# A nanobody against a DRTGG domain

The binder covers a short helix on the target, the loop leading into it and parts of the neighboring strands. This surface, on a DRTGG domain-containing protein from Acidobacteriota, mixes hydrophobic and charged side chains. The structures and binding effects described here are a model's presumably reasonable estimates, and none has been measured.

Target sequence: MLLRSIVALLDCEVICGHEVLDIEVPFCFAADLMSDVLAFSAPDSLLITGLTSVQSVHTAHVADCRGILFVSGKQPSPEALKLARDNSIPLLATAHSMADSCGILLHHGLSPASKA

Starting nanobody, numbered sequentially along the chain: QVQLVESGGGLVQAGGSLRLSCAASGSTFSNLVIGWYRQAPGKQRDFLAVIDTDDDADYADSVKGRFTISRDNAKNTAYLQMNSLKVEDTAVYYCAAADTDKGGDAYWGQGTQVTVSS

Structure prediction before any mutation:
């Protein structure tokens, strides 16, 4: 699924990363605990989170995530935003809850990350 | 425990300039990454500018060249200089800060209204 399609499905604000909206996103992974992202996500996943601190961006970078979707109308901290822009990591925001965001994306054929 | 107070908003004619201030207390100011955002009625909050602890700044494409973020650590204050204002710049303007030593969520100010008239 293109990142642009995710933006349309969830009515996202594109906080940064407008230049990479045509990348393919094969998986999503939803978590607020970044140790779970490191342990259980797959590379190239969209990270779906309510964690707005810089730790979400550090973790997404280390885990090779394709971007971050902040749920429930949450906005990344200025530190998280600065780091994401410096590293060209796309940041999205949606008013949808985590559960609604996951449900909409999975209904439209995005696969959940499955770490073996 | 960081408290942020925006000031300098008001009514300005299109083509004019305005300087917003964000005064911070309750933290070591030099440790703060500071951002400016705005929200127009019925719209989502938009990122405008961010400045890190080393004075490295970044801007949204929509305001690049017109807006300048700066900081004065001696006064515990960040600024947003807004030039060539347009009616579309009418919004409530917010500052936000994150403490690099403590991590966690951002602190937000209460906002200041900027109205640009033709």
């Amino acid at each position: 699924m293109l990142l642009r399609s995710i933006v349309a499905l969830l009515d996202c604000e594109v906080i940064c990363g407008h230049e990479v909206l045509d990348i393919e996103v094969p998986f999503c992974f939803a978590a607020d605990l970044m140790s779970d992202v490191l342990a259980f996500s797959a590379p190239d996943s969209l990270l779906i989170t309510g964690l707005t601190s810089v730790q979400s961006v550090h973790t997404a970078h280390v885990a090779d995530c394709r971007g971050i979707l902040f749920v429930s109308g949450k906005q990344p901290s200025p530190e998280a935003l600065k780091l994401a822009r410096d590293n060209s990591i796309p940041l999205l925001a949606t008013a949808h809850s985590m559960a609604d965001s996951c449900g909409i994306l999975l209904h439209h054929g995005l696969s959940p990350a499955s770490k073996a | 425990q960081v408290q942020l107070v925006e000031s300098g908003g008001g009514l300005v004619q299109a083509g004019g300039s305005l300087r917003l201030s964000c005064a911070a207390s309750g933290s070591t100011f030099s440790n703060l990454v500071i951002g400016w955002y705005r929200q127009a009625p019925g719209k989502q909050r938009d990122f405008l500018a961010v400045i890190d602890t080393d004075d490295d700044a970044d801007y949204a494409d929509s305001v690049k060249g017109r807006f300048t973020i700066s900081r004065d650590n001696a006064k515990n204050t960040a600024y947003l200089q807004m030039n060539s204002l347009k009616v579309e710049d009418t919004a409530v303007y917010y500052c936000a800060a994150a403490d690099t030593d403590k991590g966690g969520d951002a602190y937000w100010g209460q906002g200041t209204q900027v109205t640009v008239s033709s």

Initially, binder Val33 and Val50 rest on target Pro78, while binder Asp56 and Asp58 form salt bridges with target Lys82 and Arg85, respectively. Each variant is made from, and compared with, the incumbent, the best design so far.

## The start of the helix

What does p.Val33Leu do in CDR1? It is predicted to diminish binding greatly. Binder Val33 lies against target Pro78 and Glu79, whereas the leucine variant has no reliable binding position. A longer side chain may fit poorly in this setting.

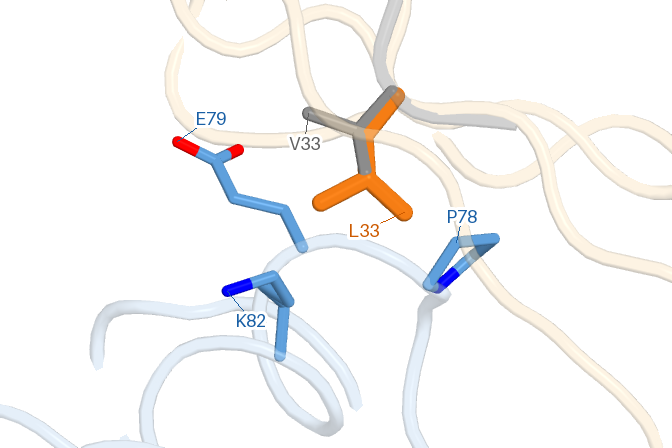
Mutation p.Val33Leu overlaid on the earlier pose near target Pro78, Glu79 and Lys82, with the old side chain gray, the new one orange and target residues blue. In every panel, a dashed line is a polar contact in that particular model; the text follows the consensus of the predictions, so the two can differ.

How does p.Val50Asn/p.Ala98Asp fare? It is a far poorer predicted binder and cannot be placed with confidence. Binder Val50 touches target Pro78 and Lys82, and binder Ala98 grazes target Ser77 through Glu79. Both positions become polar, so either could be responsible.

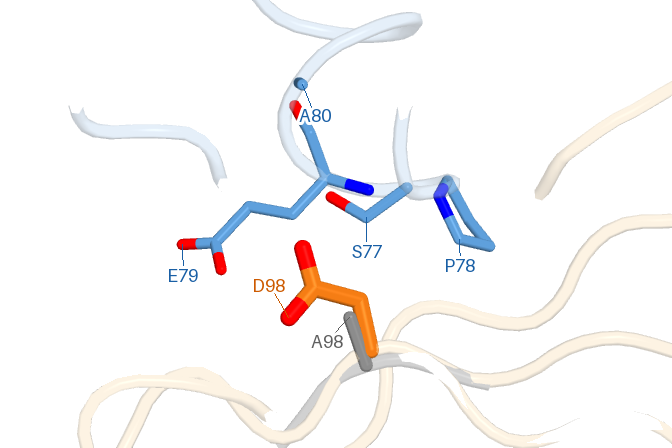
Mutation p.Ala98Asp overlaid on the earlier pose near target Ser77, Pro78 and Glu79.

What about p.Thr100Pro/p.Lys102Leu in CDR3? The calculation strongly disfavors it. Binder Thr100 leans on target Glu79, while binder Lys102 has no lasting contact. Proline might distort the loop, but the variant yields no dependable structure of the complex to check.

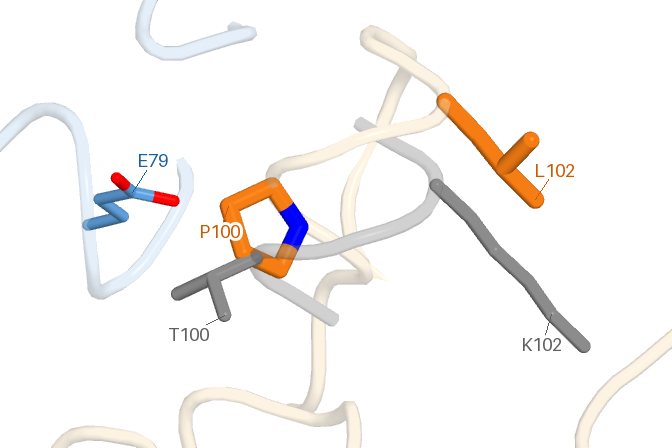
Mutations p.Thr100Pro/p.Lys102Leu, with target Glu79.

Where does p.Val50Asn/p.Thr100Ala/p.Gly104Phe lead? It is predicted to destabilize the complex severely, leaving the placement uncertain. Two binder residues that contact the helix change, and a bulky ring replaces binder Gly104, which skims target Ser53. Their effects cannot be separated.

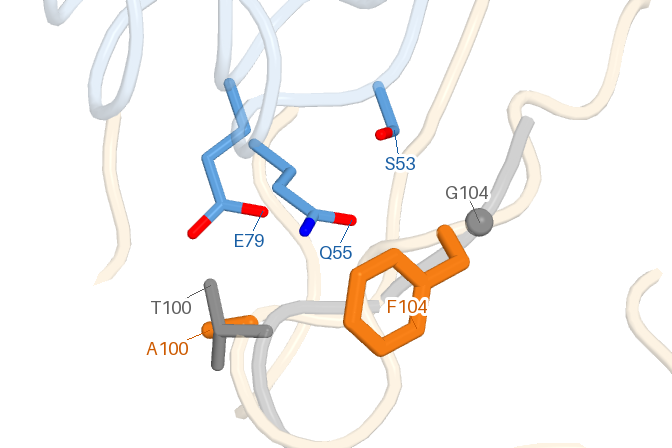
Mutations p.Gly104Phe/p.Thr100Ala overlaid on the earlier pose near target Ser53, Gln55 and Glu79.

What comes of p.Val33Ile/p.Ala97Leu/p.Ala98Ser? Predicted binding is essentially unchanged, and the starting design remains the incumbent. Binder Ile33 keeps valine's contacts, and binder Leu97, like alanine, hardly reaches target Pro78. Binder Ser98 adds hydrogen bonds to target Ser77 and the Glu79 backbone, but these bring no evident net gain.

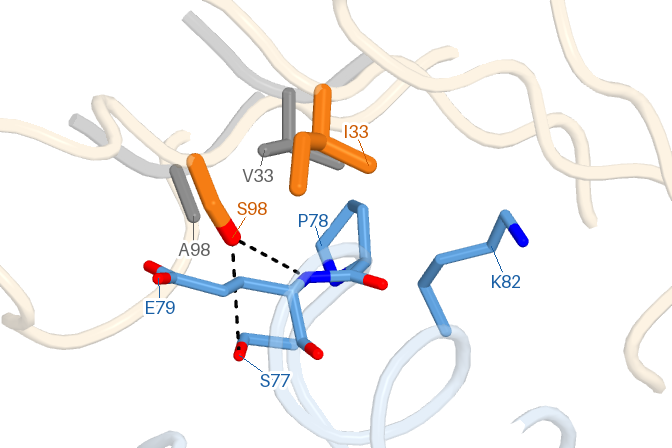
Mutations p.Ala98Ser/p.Val33Ile, with target Ser77, Pro78, Glu79 and Lys82.

And p.Thr28Ile/p.Ala98Asp/p.Asp99Glu? It is a better predicted binder and becomes the incumbent. Where alanine only brushed the target, binder Asp98 hydrogen-bonds to target Ser77 and the Glu79 backbone. Carboxylates suit the exposed backbone NH groups at a helix's start, which may outweigh repulsion from the Glu79 side chain. Binder position 28 stays out of contact, 99 remains marginal and Thr100 loosens from target Glu79. Asp98 is the plausible contributor, though it is not tested alone.

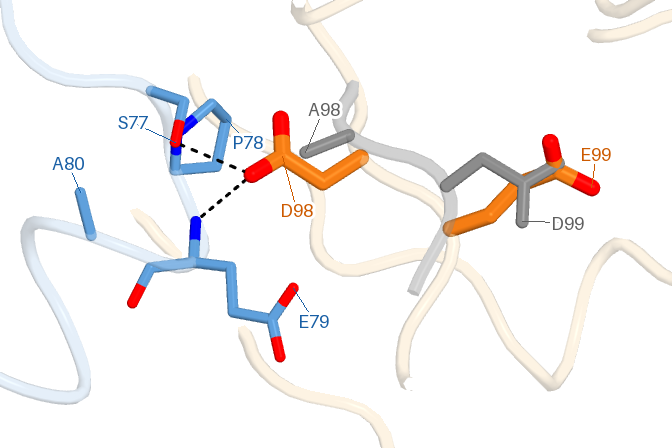
Mutations p.Ala98Asp/p.Asp99Glu, with target Ser77, Pro78 and Glu79.

## The helix face from Pro78 to Lys82

How does the incumbent respond to p.Val33Leu/p.Val50Asn/p.Thr100Ala? The combination is computed to be highly unfavorable, with no settled binding position. Binder Val50, now against target Pro78, Leu81 and Lys82, again turns polar, but the other mutations obscure its share.

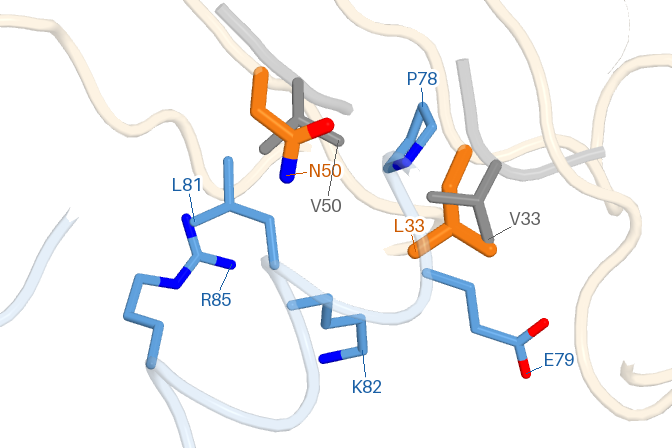
Mutations p.Val50Asn/p.Val33Leu, with target Pro78, Glu79, Leu81 and Lys82.

What follows from p.Val33Ala/p.Asp56Asn/p.Ala106Leu? Predicted binding falls sharply, and the complex is no longer reliably modelled. The binder loses bulk against target Pro78, gives up the charge that pairs with target Lys82 and adds bulk beside target Ser77. Any of these could cost it.

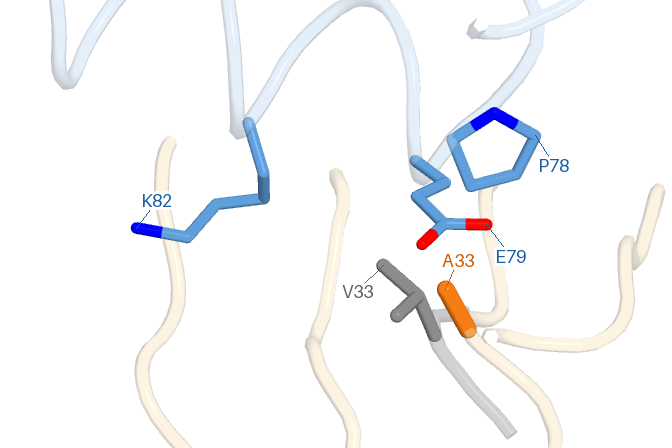
Mutation p.Val33Ala, with target Pro78, Glu79 and Lys82.

What is the effect of p.Val33Asp/p.Ile34Tyr/p.Asp98Thr? It is strongly disfavored by the calculation, which finds no convincing pose. Binder Asp33 would put a negative charge beside target Pro78 and Glu79, a likely mismatch. However, binder Ile34, at the margin of target Pro78, also grows, and the hydrogen-bonding binder Asp98 is replaced.

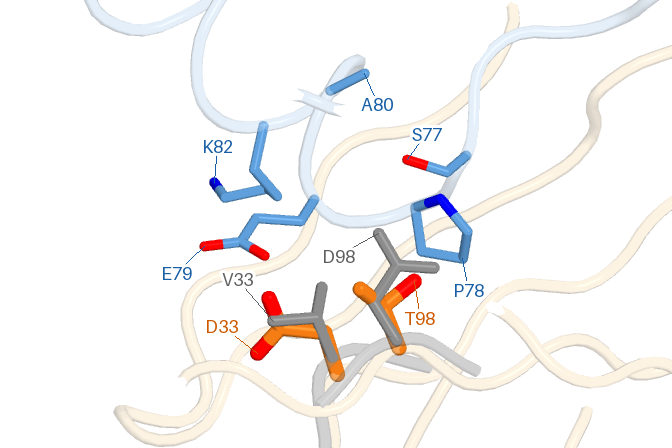
Mutations p.Asp98Thr/p.Val33Asp overlaid on the earlier pose near target Ser77, Pro78 and Glu79.

What does p.Val50Asn do alone? It makes a much poorer predicted binder, without a trustworthy placement. Binder Val50 covers target Pro78, Leu81 and Lys82, and an amide there probably sheds water without finding hydrogen-bond partners. This mutation could account for the earlier losses that include it.

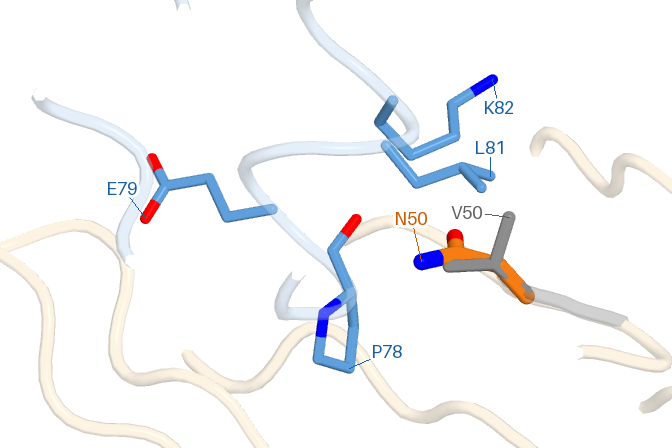
Mutation p.Val50Asn overlaid on the earlier pose near target Pro78, Leu81 and Lys82.

How does p.Val50Asn/p.Asp55Gly compare? It too is predicted to destabilize the complex greatly, and its position stays unresolved. Binder Asp55 has no persistent target contact, and replacing it does not make up for losing valine against the helix.

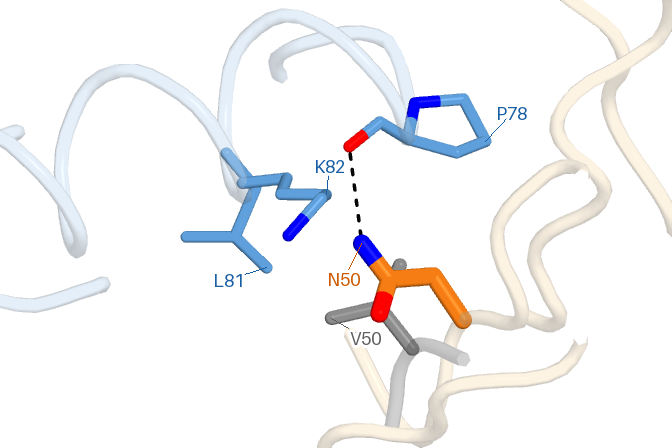
Mutation p.Val50Asn, with target Pro78, Leu81 and Lys82.

What happens with p.Val33Leu/p.Thr100Ala? The pair is predicted to boost binding and is carried forward. Binder Leu33 keeps target Pro78 and Glu79 and extends to Lys82, while binder position 100 remains peripheral. Binder Trp108 also meets target Gln75. Leucine alone fared badly in the starting design, so its effect seems to depend on its surroundings, perhaps binder Asp98 or Ala100. The contacts do not settle this.

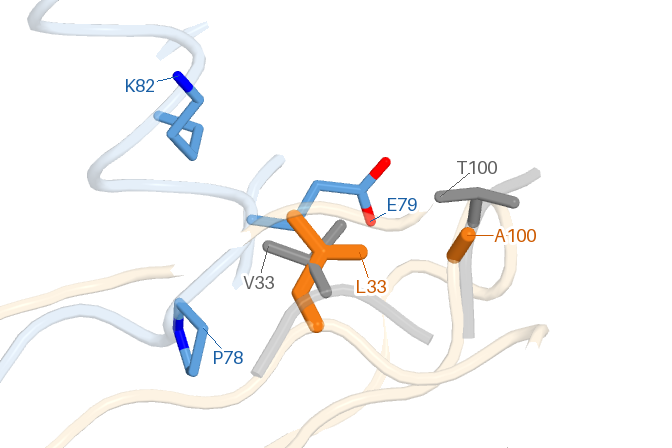
Mutations p.Val33Leu/p.Thr100Ala, with target Pro78, Glu79 and Lys82.

## CDR2 near Lys82 and Arg85

What does p.Asp52Gly change? It is computed to be favorable and gives the next incumbent. Binder Asp52 presses against target Lys82 without a salt bridge, while glycine scarcely touches it. Lost contact does not explain the gain, though removing a crowded or poorly solvated carboxylate might.

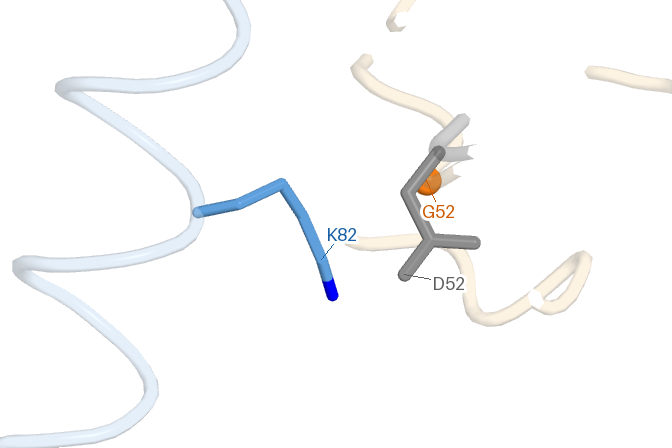
Mutation p.Asp52Gly, with target Lys82.

How does p.Asp58Trp/p.Ala100Arg/p.Gly104Ser perform? It is predicted to stabilize the complex and takes over as incumbent. Binder Asp58, by now salt-bridged to target Lys82, gives way to a ring spanning target Ile15, Cys16, Leu81 and Arg85. Binder Tyr37 and Gln44 gain contacts with target Leu81 and Thr94, respectively. Binder positions 100 and 104 stay marginal, so burial of hydrophobic surface by tryptophan is the likeliest explanation, although the mutations arrive together.

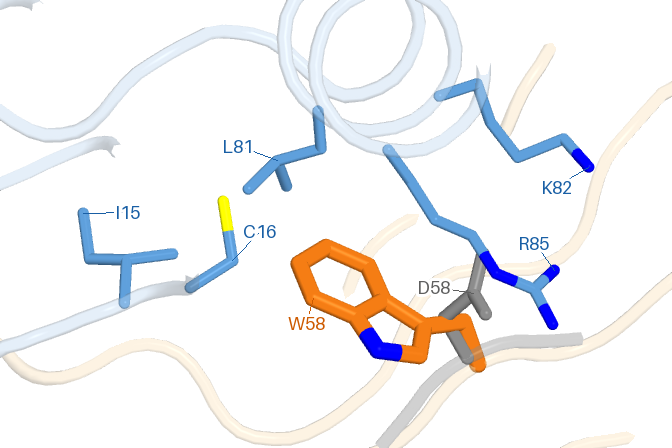
Mutation p.Asp58Trp, with target Ile15, Cys16, Leu81, Lys82 and Arg85.

## Both ends of the helix

What results from p.Gly35Ser/p.Asp98Ser/p.Ala106Ser? Predicted binding is greatly diminished, and no clear pose emerges. Serine at binder position 98 formed the same hydrogen bonds as aspartate in an earlier variant, so that mutation need not be the cause. Added hydroxyls may instead crowd binder position 35, near target Pro78, or 106, against target Ser77.

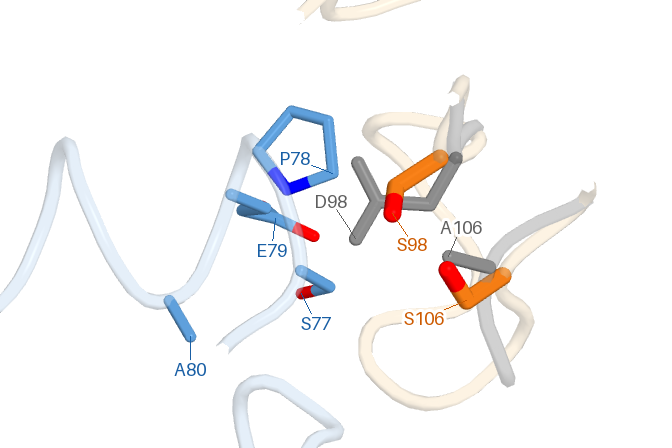
Mutations p.Asp98Ser/p.Ala106Ser overlaid on the earlier pose near target Ser77, Pro78 and Glu79.

What about p.Leu33Lys/p.Gly103Glu/p.Ala106Gln? This is a far poorer predicted binder, with an uncertain placement. Binder Lys33 would bring positive charge toward target Lys82, binder Glu103 would add negative charge near target Glu79, and binder Gln106 needs more room beside target Ser77. No single cause is established.

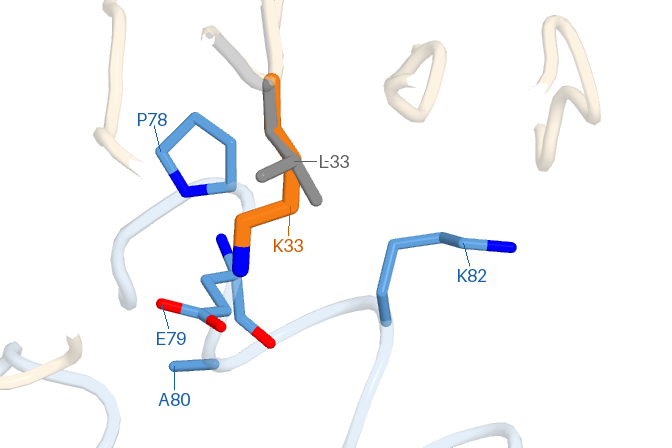
Mutation p.Leu33Lys overlaid on the earlier pose near target Pro78, Glu79 and Lys82.

What does p.Trp58Asp/p.Arg100Val do? It is computed to be unfavorable, so the incumbent stands. Binder Asp58 regains its salt bridge with target Lys82 but leaves target Ile15, Cys16 and Leu81. Framework contacts with target Thr94 and Gln75 also disappear. Binder position 100 hardly touches target Glu79 either way, which strengthens the inference that tryptophan matters.

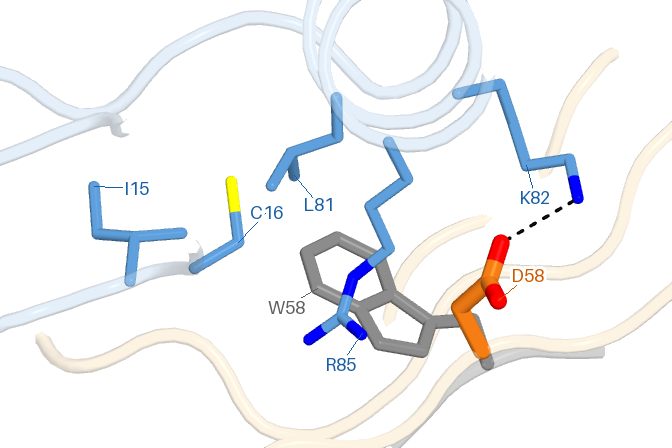
Mutation p.Trp58Asp, with target Ile15, Cys16, Leu81, Lys82 and Arg85.

## The whole interface

The best design carries p.Thr28Ile/p.Val33Leu/p.Asp52Gly/p.Asp58Trp/p.Ala98Asp/p.Asp99Glu/p.Thr100Arg/p.Gly104Ser. It is a far better predicted binder than the start, with a confidently modelled interface.

Final sequence: QVQLVESGGGLVQAGGSLRLSCAASGSIFSNLLIGWYRQAPGKQRDFLAVIGTDDDAWYADSVKGRFTISRDNAKNTAYLQMNSLKVEDTAVYYCAADERDKGSDAYWGQGTQVTVSS

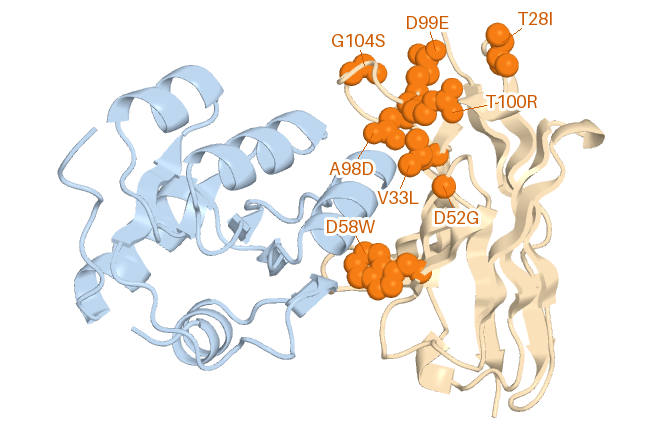
The final complex, with the target pale blue, the binder pale orange and side chains that differ from the start as orange spheres.

The predictions favor hydrophobic cover for target Pro78 and Leu81: valine at binder position 50 and an aliphatic residue at 33, where leucine's value depends on context. They favor tryptophan at 58, reaching target Ile15 and Cys16, and glycine over aspartate at 52. Binder framework residues Tyr37, Gln44, Arg45 and Phe47 add packing and hydrogen bonds around this center.

Polar anchors complete the modelled interface. Binder Asp98 hydrogen-bonds to target Ser77 and the Glu79 backbone, and binder Asp56 pairs with target Lys82 and Arg85.

The calculations argue most clearly against asparagine at binder position 50. Charge at 33 and larger residues at 35 or 106 also look risky, though that evidence comes only from combined mutations.